# Designing a Helical Binder Against a DUF1871 Family Protein

The surface at stake here has two characters. One part is greasy, built from a phenylalanine, prolines and other nonpolar side chains on the target's helices. Beside it runs an acidic edge, rich in aspartate. A binder lying across both has to bury oily side chains and answer negative charge.

The target is a DUF1871 family protein from Alphaproteobacteria, and the binder is a 94-residue minibinder. Every structure and binding effect described here is a computed prediction, not a laboratory measurement.

Target sequence: MTVNFRSVRAILWRDWDPIGCGVPEDEYDDYVPPVVAMLTQGKTRADVADYLRVTAAETIACPVSEEKLALVLDKLFALKGTNA

Starting binder sequence: SARERLFRRRAAEARESLREVRERLARKAEEAARGSAALRRRVERGEEELEWYERGIEIWIEEVREEAESEEEVERAFANMMEALDRLAKRILN

Structure prediction before any mutation:
């Protein structure tokens, strides 16, 4: 499965990274299952963006820019395309 | 095999843990119906996150099945998963 735990973990760690201080690769594992679930269930780009935006701002307390978020979403939704 | 039996047992424990969180959140939601708007919003966000976890954990469990090569790797993967479930419970039930 191309949308899998490991692929999403890597994108959240490399590209989303709200903390930004050299955190371990598994720092954001708590947020991987929701993203995997949304991608496999066909949720919209806006739905996934809302989750990641709010989680960074409210749960992690480190808001991310919309520019960074757009790049993260590009990569996440590209995972679905590799199955076509 | 011993690895596959261990995997099945740990997966069942993870699923049961999520079921218990669902039950506790359902009780909290009933109480929140009489509470503040802020409390209701927190519960609603918790319900959304739990729903996603219920679906996403199956993808995580399947990755453990496909990737773990030893009983030790199975145990470690599920220990991490159970810690994540404990943190989820704390986030959405408080």
């Amino acid at each position: 499965m191309t949308v899998n735990f490991r692929s999403v973990r890597a994108i959240l760690w490399r590209d989303w990274d709200p903390i930004g201080c050299g955190v371990p690769e598994d720092e954001y594992d708590d947020y991987v299952p929701p993203v995997v679930a949304m991608l496999t269930q066909g949720k919209t780009r806006a739905d996934v963006a809302d989750y990641l935006r709010v989680t960074a701002a409210e749960t992690i307390a480190c808001p991310v820019s919309e520019e960074k978020l757009a790049l993260v979403l590009d990569k996440l939704f590209a995972l679905k395309g590799t199955n076509a | 095999s011993a690895r596959e039996r261990l995997f099945r047992r740990r997966a069942a424990e993870a699923r049961e843990s999520l079921r218990e969180v669902r039950e506790r959140l359902a009780r909290k939601a009933e109480e929140a119906a009489r509470g503040s708007a802020a409390l209701r919003r927190r519960v609603e966000r918790g319900e959304e996150e739990l729903e996603w976890y219920e679906r996403g954990i199956e993808i995580w469990i399947e990755e453990v099945r496909e990737e773990a090569e030893s009983e030790e790797e199975v145990e470690r993967a599920f220990a991490n998963m159970m810690e994540a479930l404990d943190r989820l419970a704390k986030r959405i039930l408080n």

In the starting model, binder helix 2 does most of the work. Trp52 sits against the target's Pro34, Met38 and Tyr51, Tyr53 against Asp30, Pro33 and Pro34, and Trp60 against Phe5 and Pro33. Further along, Glu63 hydrogen-bonds to the backbone of Phe5 and Arg6, and Glu67 forms a salt bridge with Arg6. From helix 3, Arg87 and Arg91 both pair with Asp30. This design is the first current lead.

## 1. W60I, R87D and R91Y

The likely effect of W60I, R87D and R91Y together is that binding gets much weaker. The current lead stays. Trp60 covers Phe5 and Pro33, while Arg87 and Arg91 form salt bridges with Asp30; the model of the variant places none of the three replacements reliably. A plausible reason is charge: R87D sets a negative side chain near a negative aspartate, and R91Y removes another positive partner. The round cannot say how much W60I adds.

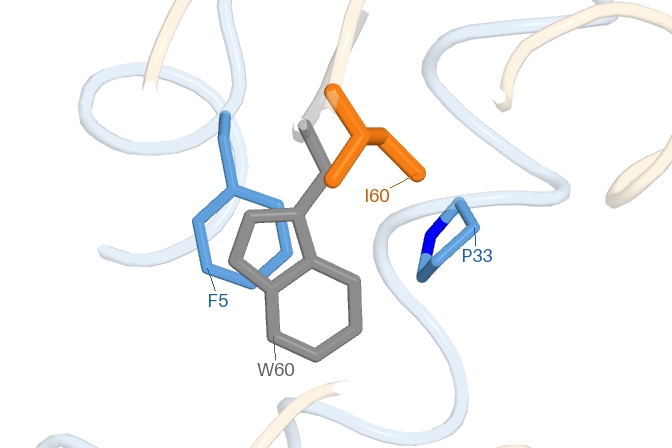
W60I on binder helix 2, with the old side chain gray, the new one orange and the target's Phe5 and Pro33 blue, the variant laid onto the earlier design's pose. The close-ups each come from a single predicted structure, whose polar contacts are dashed; the text follows the consensus of the predictions, so the two can differ.

## 2. R55N and E63N

The predicted verdict on R55N plus E63N is reduced binding, so neither change is kept. Arg55 lies along the target's Gln41, and the shorter Asn55 makes only slight contact with Ala37 and Gln41. Asn63 still touches Phe5 but loses Glu63's contacts with Arg6, including the backbone hydrogen bonds. Reduced reach at both positions may contribute, though the two effects can't be separated.

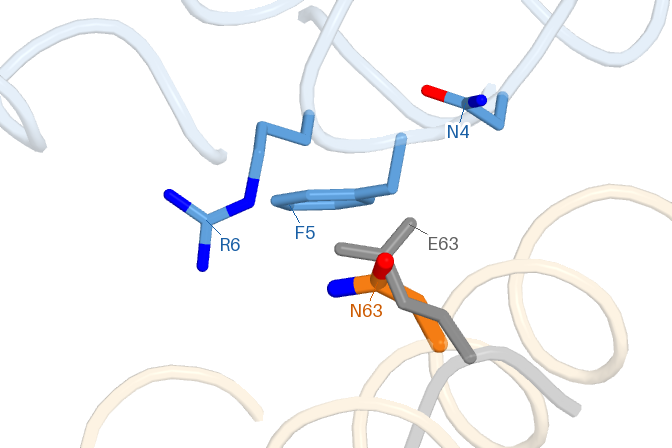
E63N on binder helix 2, near the target's Asn4, Phe5 and Arg6.

## 3. Y53K and A84N

The complex between the target and the Y53K, A84N variant is predicted to bind far less tightly than the current lead, which remains in place. Lys53 keeps the hydrogen bond to the backbone of Asp30 and still touches Pro33 and Pro34. On helix 3, Asn84 even gains a hydrogen bond to the backbone of Asp29, where Ala84 had only grazed Asp30. Lysine lacks tyrosine's aromatic ring, which may matter beside two prolines, but the contacts don't account for so large a drop.

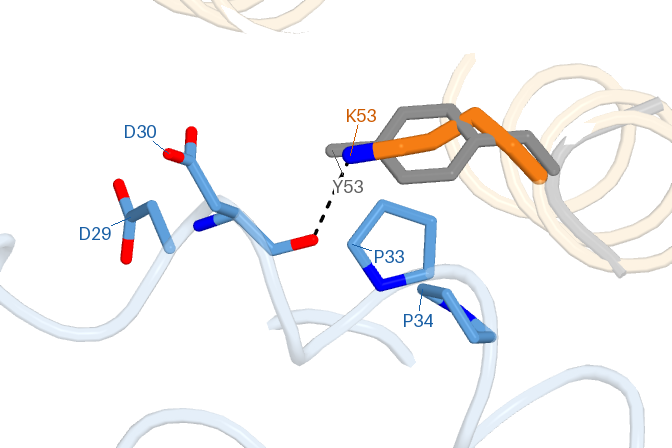
Y53K on binder helix 2, beside the target's Asp29, Asp30, Pro33 and Pro34.

## 4. E63S and E83R

With E63S and E83R, the binder is expected to bind more tightly. Both changes carry forward into a new current lead. Ser63 keeps contact with Phe5 but gives up Glu63's hydrogen bonds to the backbone of Phe5 and Arg6. Position 83, on helix 3, has no lasting contact with the target before or after. Trp52 also picks up Ala37. On paper the interface loses more than it gains here, so the contacts don't explain the improvement, and the credit can't be assigned to either change.

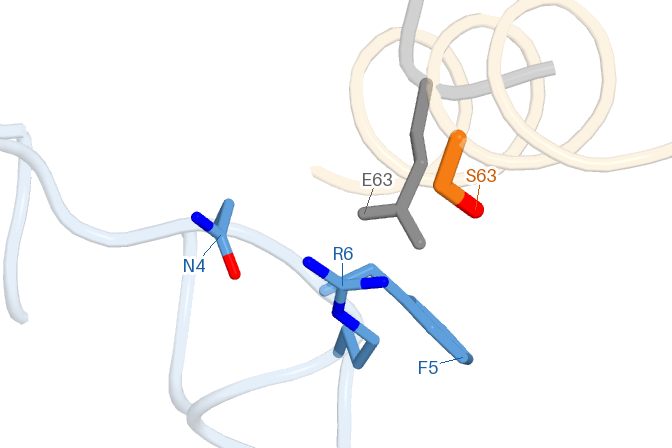
E63S on binder helix 2, near the target's Asn4, Phe5 and Arg6.

## 5. E49F and W60L

The likely effect of E49F with W60L is that binding gets much weaker, and the lead is unchanged. Phe49 gains contacts with Asp30, Tyr31 and Pro34. Leu60 still reaches Phe5 and Pro33, and adds Asn4 and Val36, but loses Asp29. The whole binder shifts, and in the new pose Tyr53 loses its hydrogen bond to the backbone of Asp30 and Glu67 its salt bridge with Arg6. Those lost polar contacts may outweigh the new greasy ones.

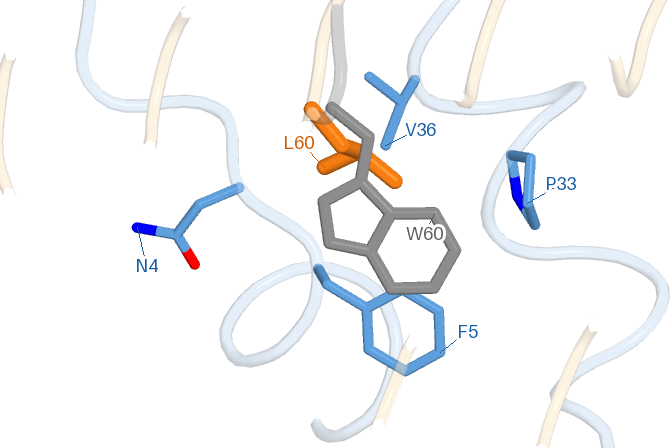
W60L on binder helix 2, with the target's Asn4, Phe5, Pro33 and Val36, the old binder laid onto the new pose.

## 6. G56L and S63D

The predicted verdict on G56L and S63D is sharply reduced binding; both are dropped. Gly56 lies close to Pro33 and Ala37, with light contact, and Ser63 rests on Phe5. The variant's pose is too uncertain to read new contacts from. Leucine is much bulkier than glycine, so crowding at this close approach is one possible cause, but S63D changes at the same time.

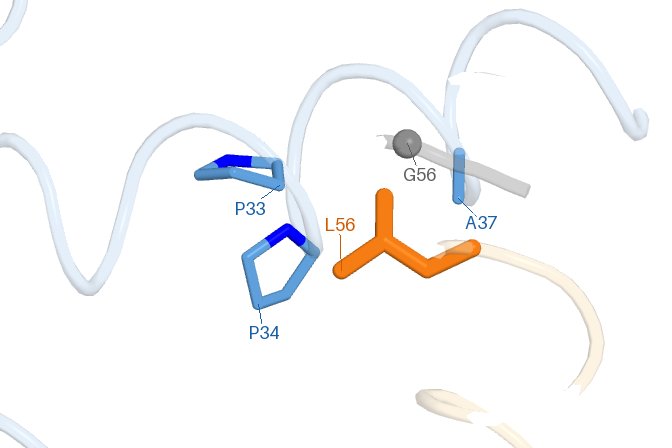
G56L on binder helix 2, facing the target's Pro33, Pro34 and Ala37.

## 7. A84L, R87G and R91K

The complex between the target and the A84L, R87G, R91K variant is predicted to bind far less tightly than the current lead, which stands. All three positions are on helix 3 and meet Asp30: Ala84 by close contact, Arg87 and Arg91 by salt bridges. The model finds no dependable placement for their replacements. R87G removes a positive charge opposite an aspartate, a likely cost. R91K keeps its charge, so its share is harder to judge.

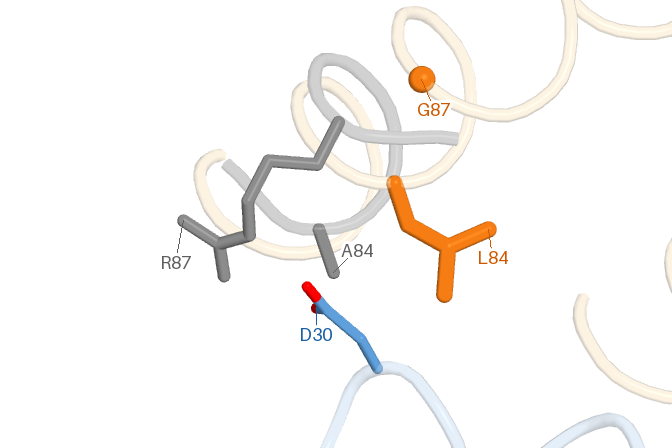
A84L and R87G on binder helix 3, around the target's Asp30.

## 8. W60Y and A84N

With W60Y and A84N, the binder is expected to bind much less tightly, and the lead holds. Trp60 spans Phe5, Asp29 and Pro33, while Ala84 sits against Asp30. Neither new side chain is placed with confidence. Tyrosine is aromatic but smaller than tryptophan, so lost coverage may be part of the problem; A84N could equally contribute.

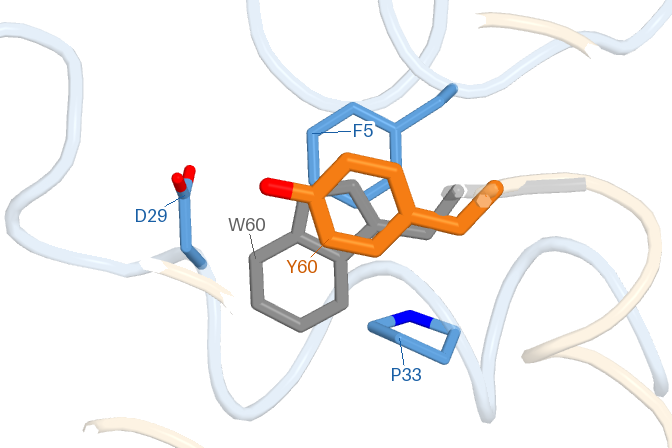
W60Y on binder helix 2, near the target's Phe5, Asp29 and Pro33.

## 9. Y53I and R87Y

The likely effect of Y53I combined with R87Y is that binding gets much weaker. Neither change is adopted. Tyr53 touches Pro33 and Pro34 and hydrogen-bonds to the backbone of Asp30; isoleucine can cover prolines but cannot make a side-chain hydrogen bond. R87Y, meanwhile, gives up a salt bridge with Asp30. Either loss could hurt, and the variant's uncertain pose doesn't tell them apart.

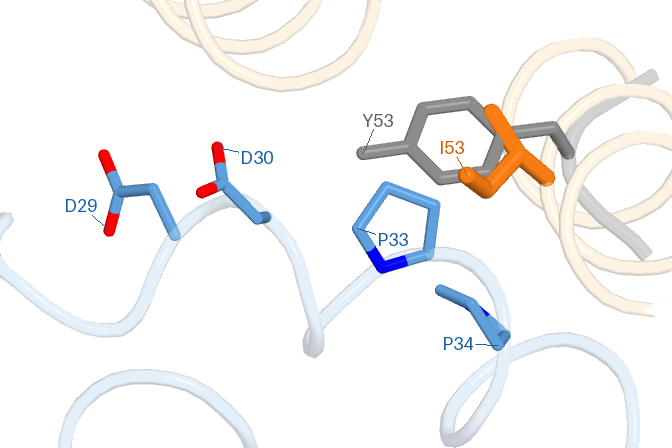
Y53I on binder helix 2, beside the target's Asp29, Asp30, Pro33 and Pro34.

## 10. W60V and S63I

The predicted verdict on W60V and S63I is greatly reduced binding, leaving the lead as it was. Both positions meet Phe5, and Trp60 also covers Asp29 and Pro33. Valine is far smaller than tryptophan and probably leaves part of that surface exposed. Isoleucine at 63 adds greasy bulk, but without a trustworthy pose there is no sign that it compensates.

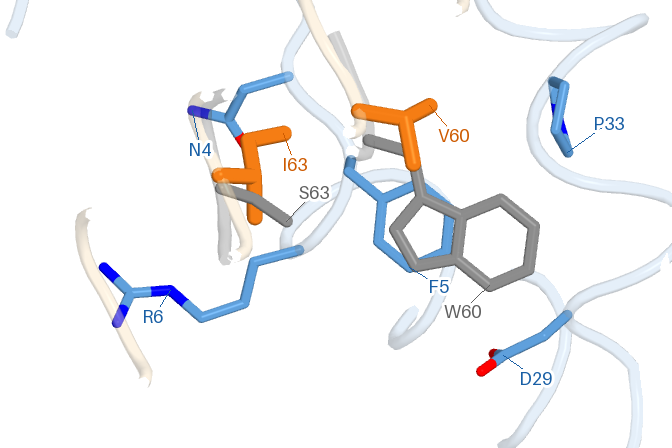
W60V and S63I on binder helix 2, with the target's Asn4, Phe5, Arg6, Asp29 and Pro33, the variant laid onto the earlier design's pose.

## 11. S63W and A84Y

The complex between the target and the S63W, A84Y variant is predicted to bind far less tightly than the current lead, so both changes are discarded. Ser63 rests on Phe5 and Ala84 on Asp30, both as small side chains. Each is replaced by a large aromatic one, and the modelled pose becomes unreliable. Crowding is a reasonable suspicion, at one position or both.

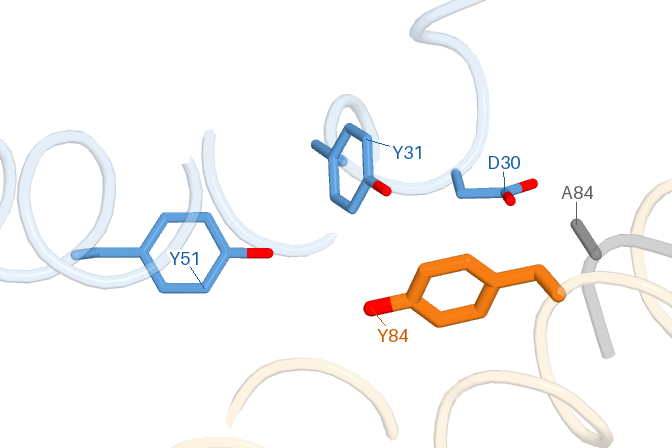
A84Y on binder helix 3, near the target's Asp30, Tyr31 and Tyr51.

## 12. I59L, R87K and L88F

With I59L, R87K and L88F, the binder is expected to bind more tightly. All three carry forward, making a new current lead. Leu59 keeps Phe5 and trades Asn4 and Val36 for Ala37 and Thr40. Lys87 gives up the salt bridge but stays against Asp30 and hydrogen-bonds to the backbone of Asp26 and Glu27. Phe88 just grazes Asp30. Elsewhere, Glu49 gains a hydrogen bond to Tyr51, while Tyr53 loses its bond to the Asp30 backbone. Lysine's positive charge suits this acidic edge, but the gain belongs to the set.

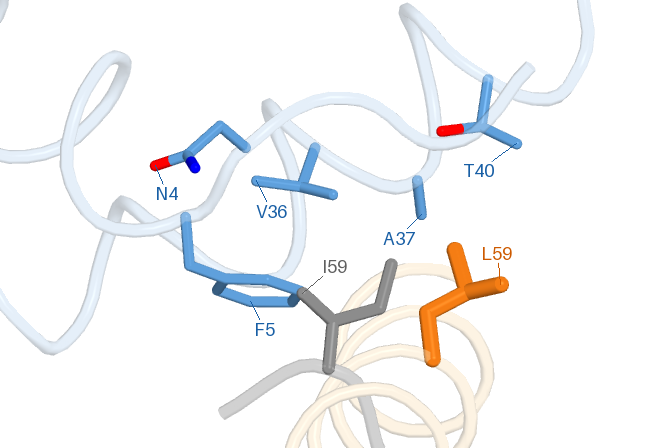
I59L on binder helix 2, among the target's Asn4, Phe5, Val36, Ala37 and Thr40.

## 13. E51R, K87R and F88L

The likely effect of E51R, K87R and F88L is that binding gets weaker, and the lead stays. Arg87 regains the salt bridge with Asp30 but loses the backbone hydrogen bonds to Asp26 and Glu27. Leu88 no longer touches the target, and position 51 makes no lasting contact either way. Tyr53 recovers its hydrogen bond to the Asp30 backbone, whereas Glu49 loses Tyr51. With gains and losses mixed, the contacts name no single culprit.

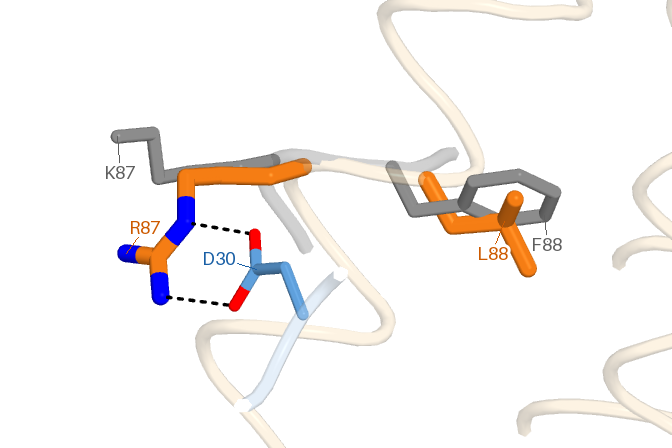
K87R and F88L on binder helix 3, near the target's Asp30, the old binder laid onto the new pose.

## 14. I57A and N80L

The predicted verdict on I57A and N80L is improved binding. Both are kept, and the design becomes the current lead. Position 57 only brushes Pro33, before and after. Position 80, on helix 3, changes more: Asn80 has no lasting contact, while Leu80 lies against the target's Arg9. That added contact may help, although I57A arrives with it and could matter too.

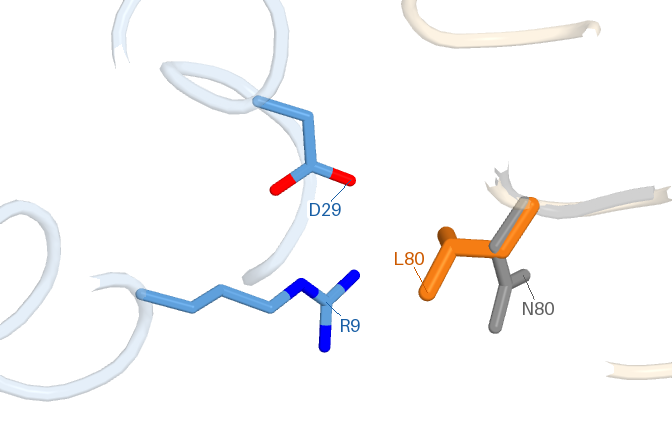
N80L on binder helix 3, near the target's Arg9 and Asp29.

## 15. W52S and K87L

The complex between the target and the W52S, K87L variant is predicted to bind far less tightly than the current lead, which is retained. Trp52 covers Pro34, Ala37, Met38, Gln41 and Lys43, a broad patch that a small serine is unlikely to fill. K87L also removes a positive charge beside Asp30 and the hydrogen bond to the Glu27 backbone. The pose is unreliable, and the two losses remain entangled.

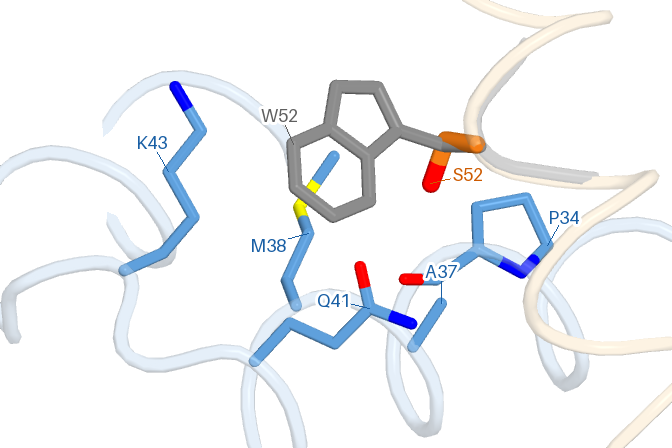
W52S on binder helix 2, over the target's Pro34, Ala37, Met38, Gln41 and Lys43, the variant laid onto the earlier design's pose.

## 16. R55P and K87Y

With R55P and K87Y, the binder is expected to bind much less tightly; neither is kept. Arg55 contacts and hydrogen-bonds to Gln41, and Lys87 serves the acidic edge. Proline usually disrupts the middle of a helix, so R55P may damage the binder itself as well as losing Gln41. K87Y removes a positive charge, so it may share the blame.

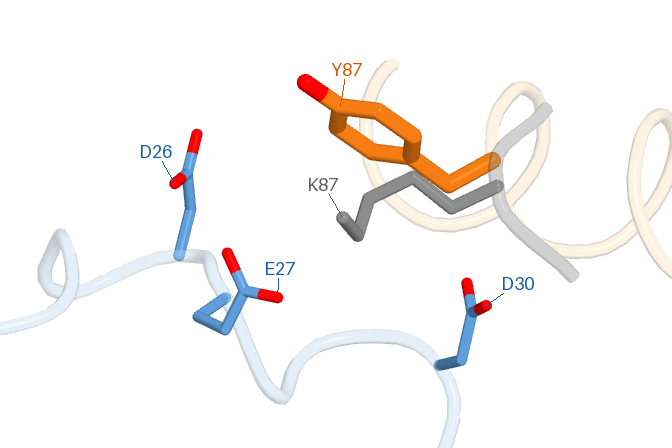
K87Y on binder helix 3, facing the target's Asp26, Glu27 and Asp30.

## 17. A84K, K87Y and R91W

The likely effect of A84K, K87Y and R91W is that binding gets much weaker, and the lead doesn't move. Ala84 sits against Asp29. Arg91 pairs with Asp30, hydrogen-bonds to Tyr31 and touches Thr59. A84K adds a positive charge, but K87Y and R91W remove two from places where they already meet the target. That exchange looks unfavorable, though the uncertain pose hides the details.

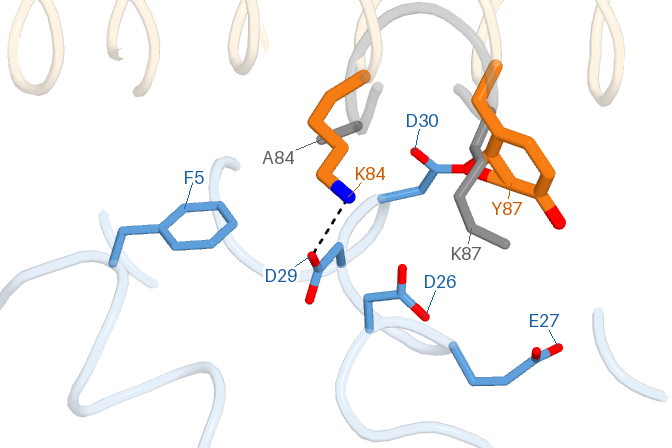
A84K and K87Y on binder helix 3, near the target's Phe5, Asp26, Glu27, Asp29 and Asp30.

## 18. L80E and K87R

The predicted verdict on L80E and K87R is essentially unchanged binding, so the lead is kept. Glu80 replaces Leu80's contact with Arg9 by a salt bridge, as opposite charges allow. Arg87 keeps the hydrogen bond to the Glu27 backbone and the contact with Asp30, and adds a salt bridge with Glu27. The new charge pairs may simply offset what is lost.

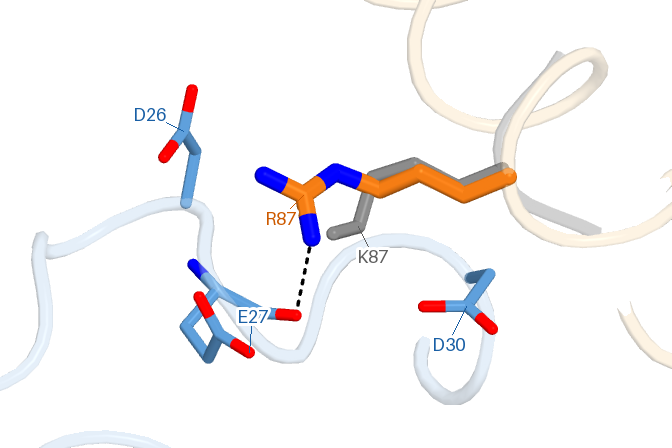
K87R on binder helix 3, beside the target's Asp26, Glu27 and Asp30.

## The design that comes out ahead

The overall best is the lead from round 14. It carries I57A, I59L, E63S, N80L, E83R, R87K and L88F, and is predicted to bind far more tightly than the starting design.

Final binder sequence: SARERLFRRRAAEARESLREVRERLARKAEEAARGSAALRRRVERGEEELEWYERGAELWIESVREEAESEEEVERAFALMMRALDKFAKRILN

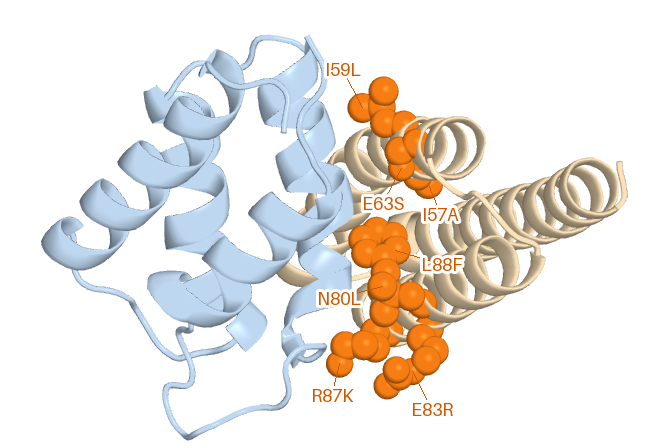
The whole final complex, with the target pale blue, the binder pale orange and the side chains that differ from the start shown as orange spheres.

## What this target wants from a binder

The predictions favor broad aromatic side chains on helix 2. Trp60 covers Phe5 and Pro33, and every round replacing it, with Ile, Leu, Tyr or Val, falls far behind. Trp52 over Pro34 and Met38, and Tyr53 against Pro33 and Pro34, look similarly valuable. All these changes had company, so the evidence is consistent rather than clean. Leu59 fits between them, against Phe5, Ala37 and Thr40.

Helix 3 should bring positive charge to the acidic edge. At 87, Lys and Arg both appear in strong designs, while rounds with Asp, Gly, Tyr or Leu there do badly. Arg91 seems worth keeping: Tyr, Lys and Trp all appear in poor rounds, so charge alone may not be enough.

Small residues look safest where the chains run close. Ser63 and Ala84 sit in the best design, and no larger replacement for either succeeds from that background. Gly56 may need the same caution. Position 80 is more forgiving, since Leu and Glu both find a way to use Arg9.

What to avoid, then, is shrinking the aromatics, removing positive charge near Asp30, adding bulk at tight spots, or placing proline at 55, where Arg reaches Gln41. Contact counting alone is a poor guide: E63S with E83R is predicted to help despite lost hydrogen bonds.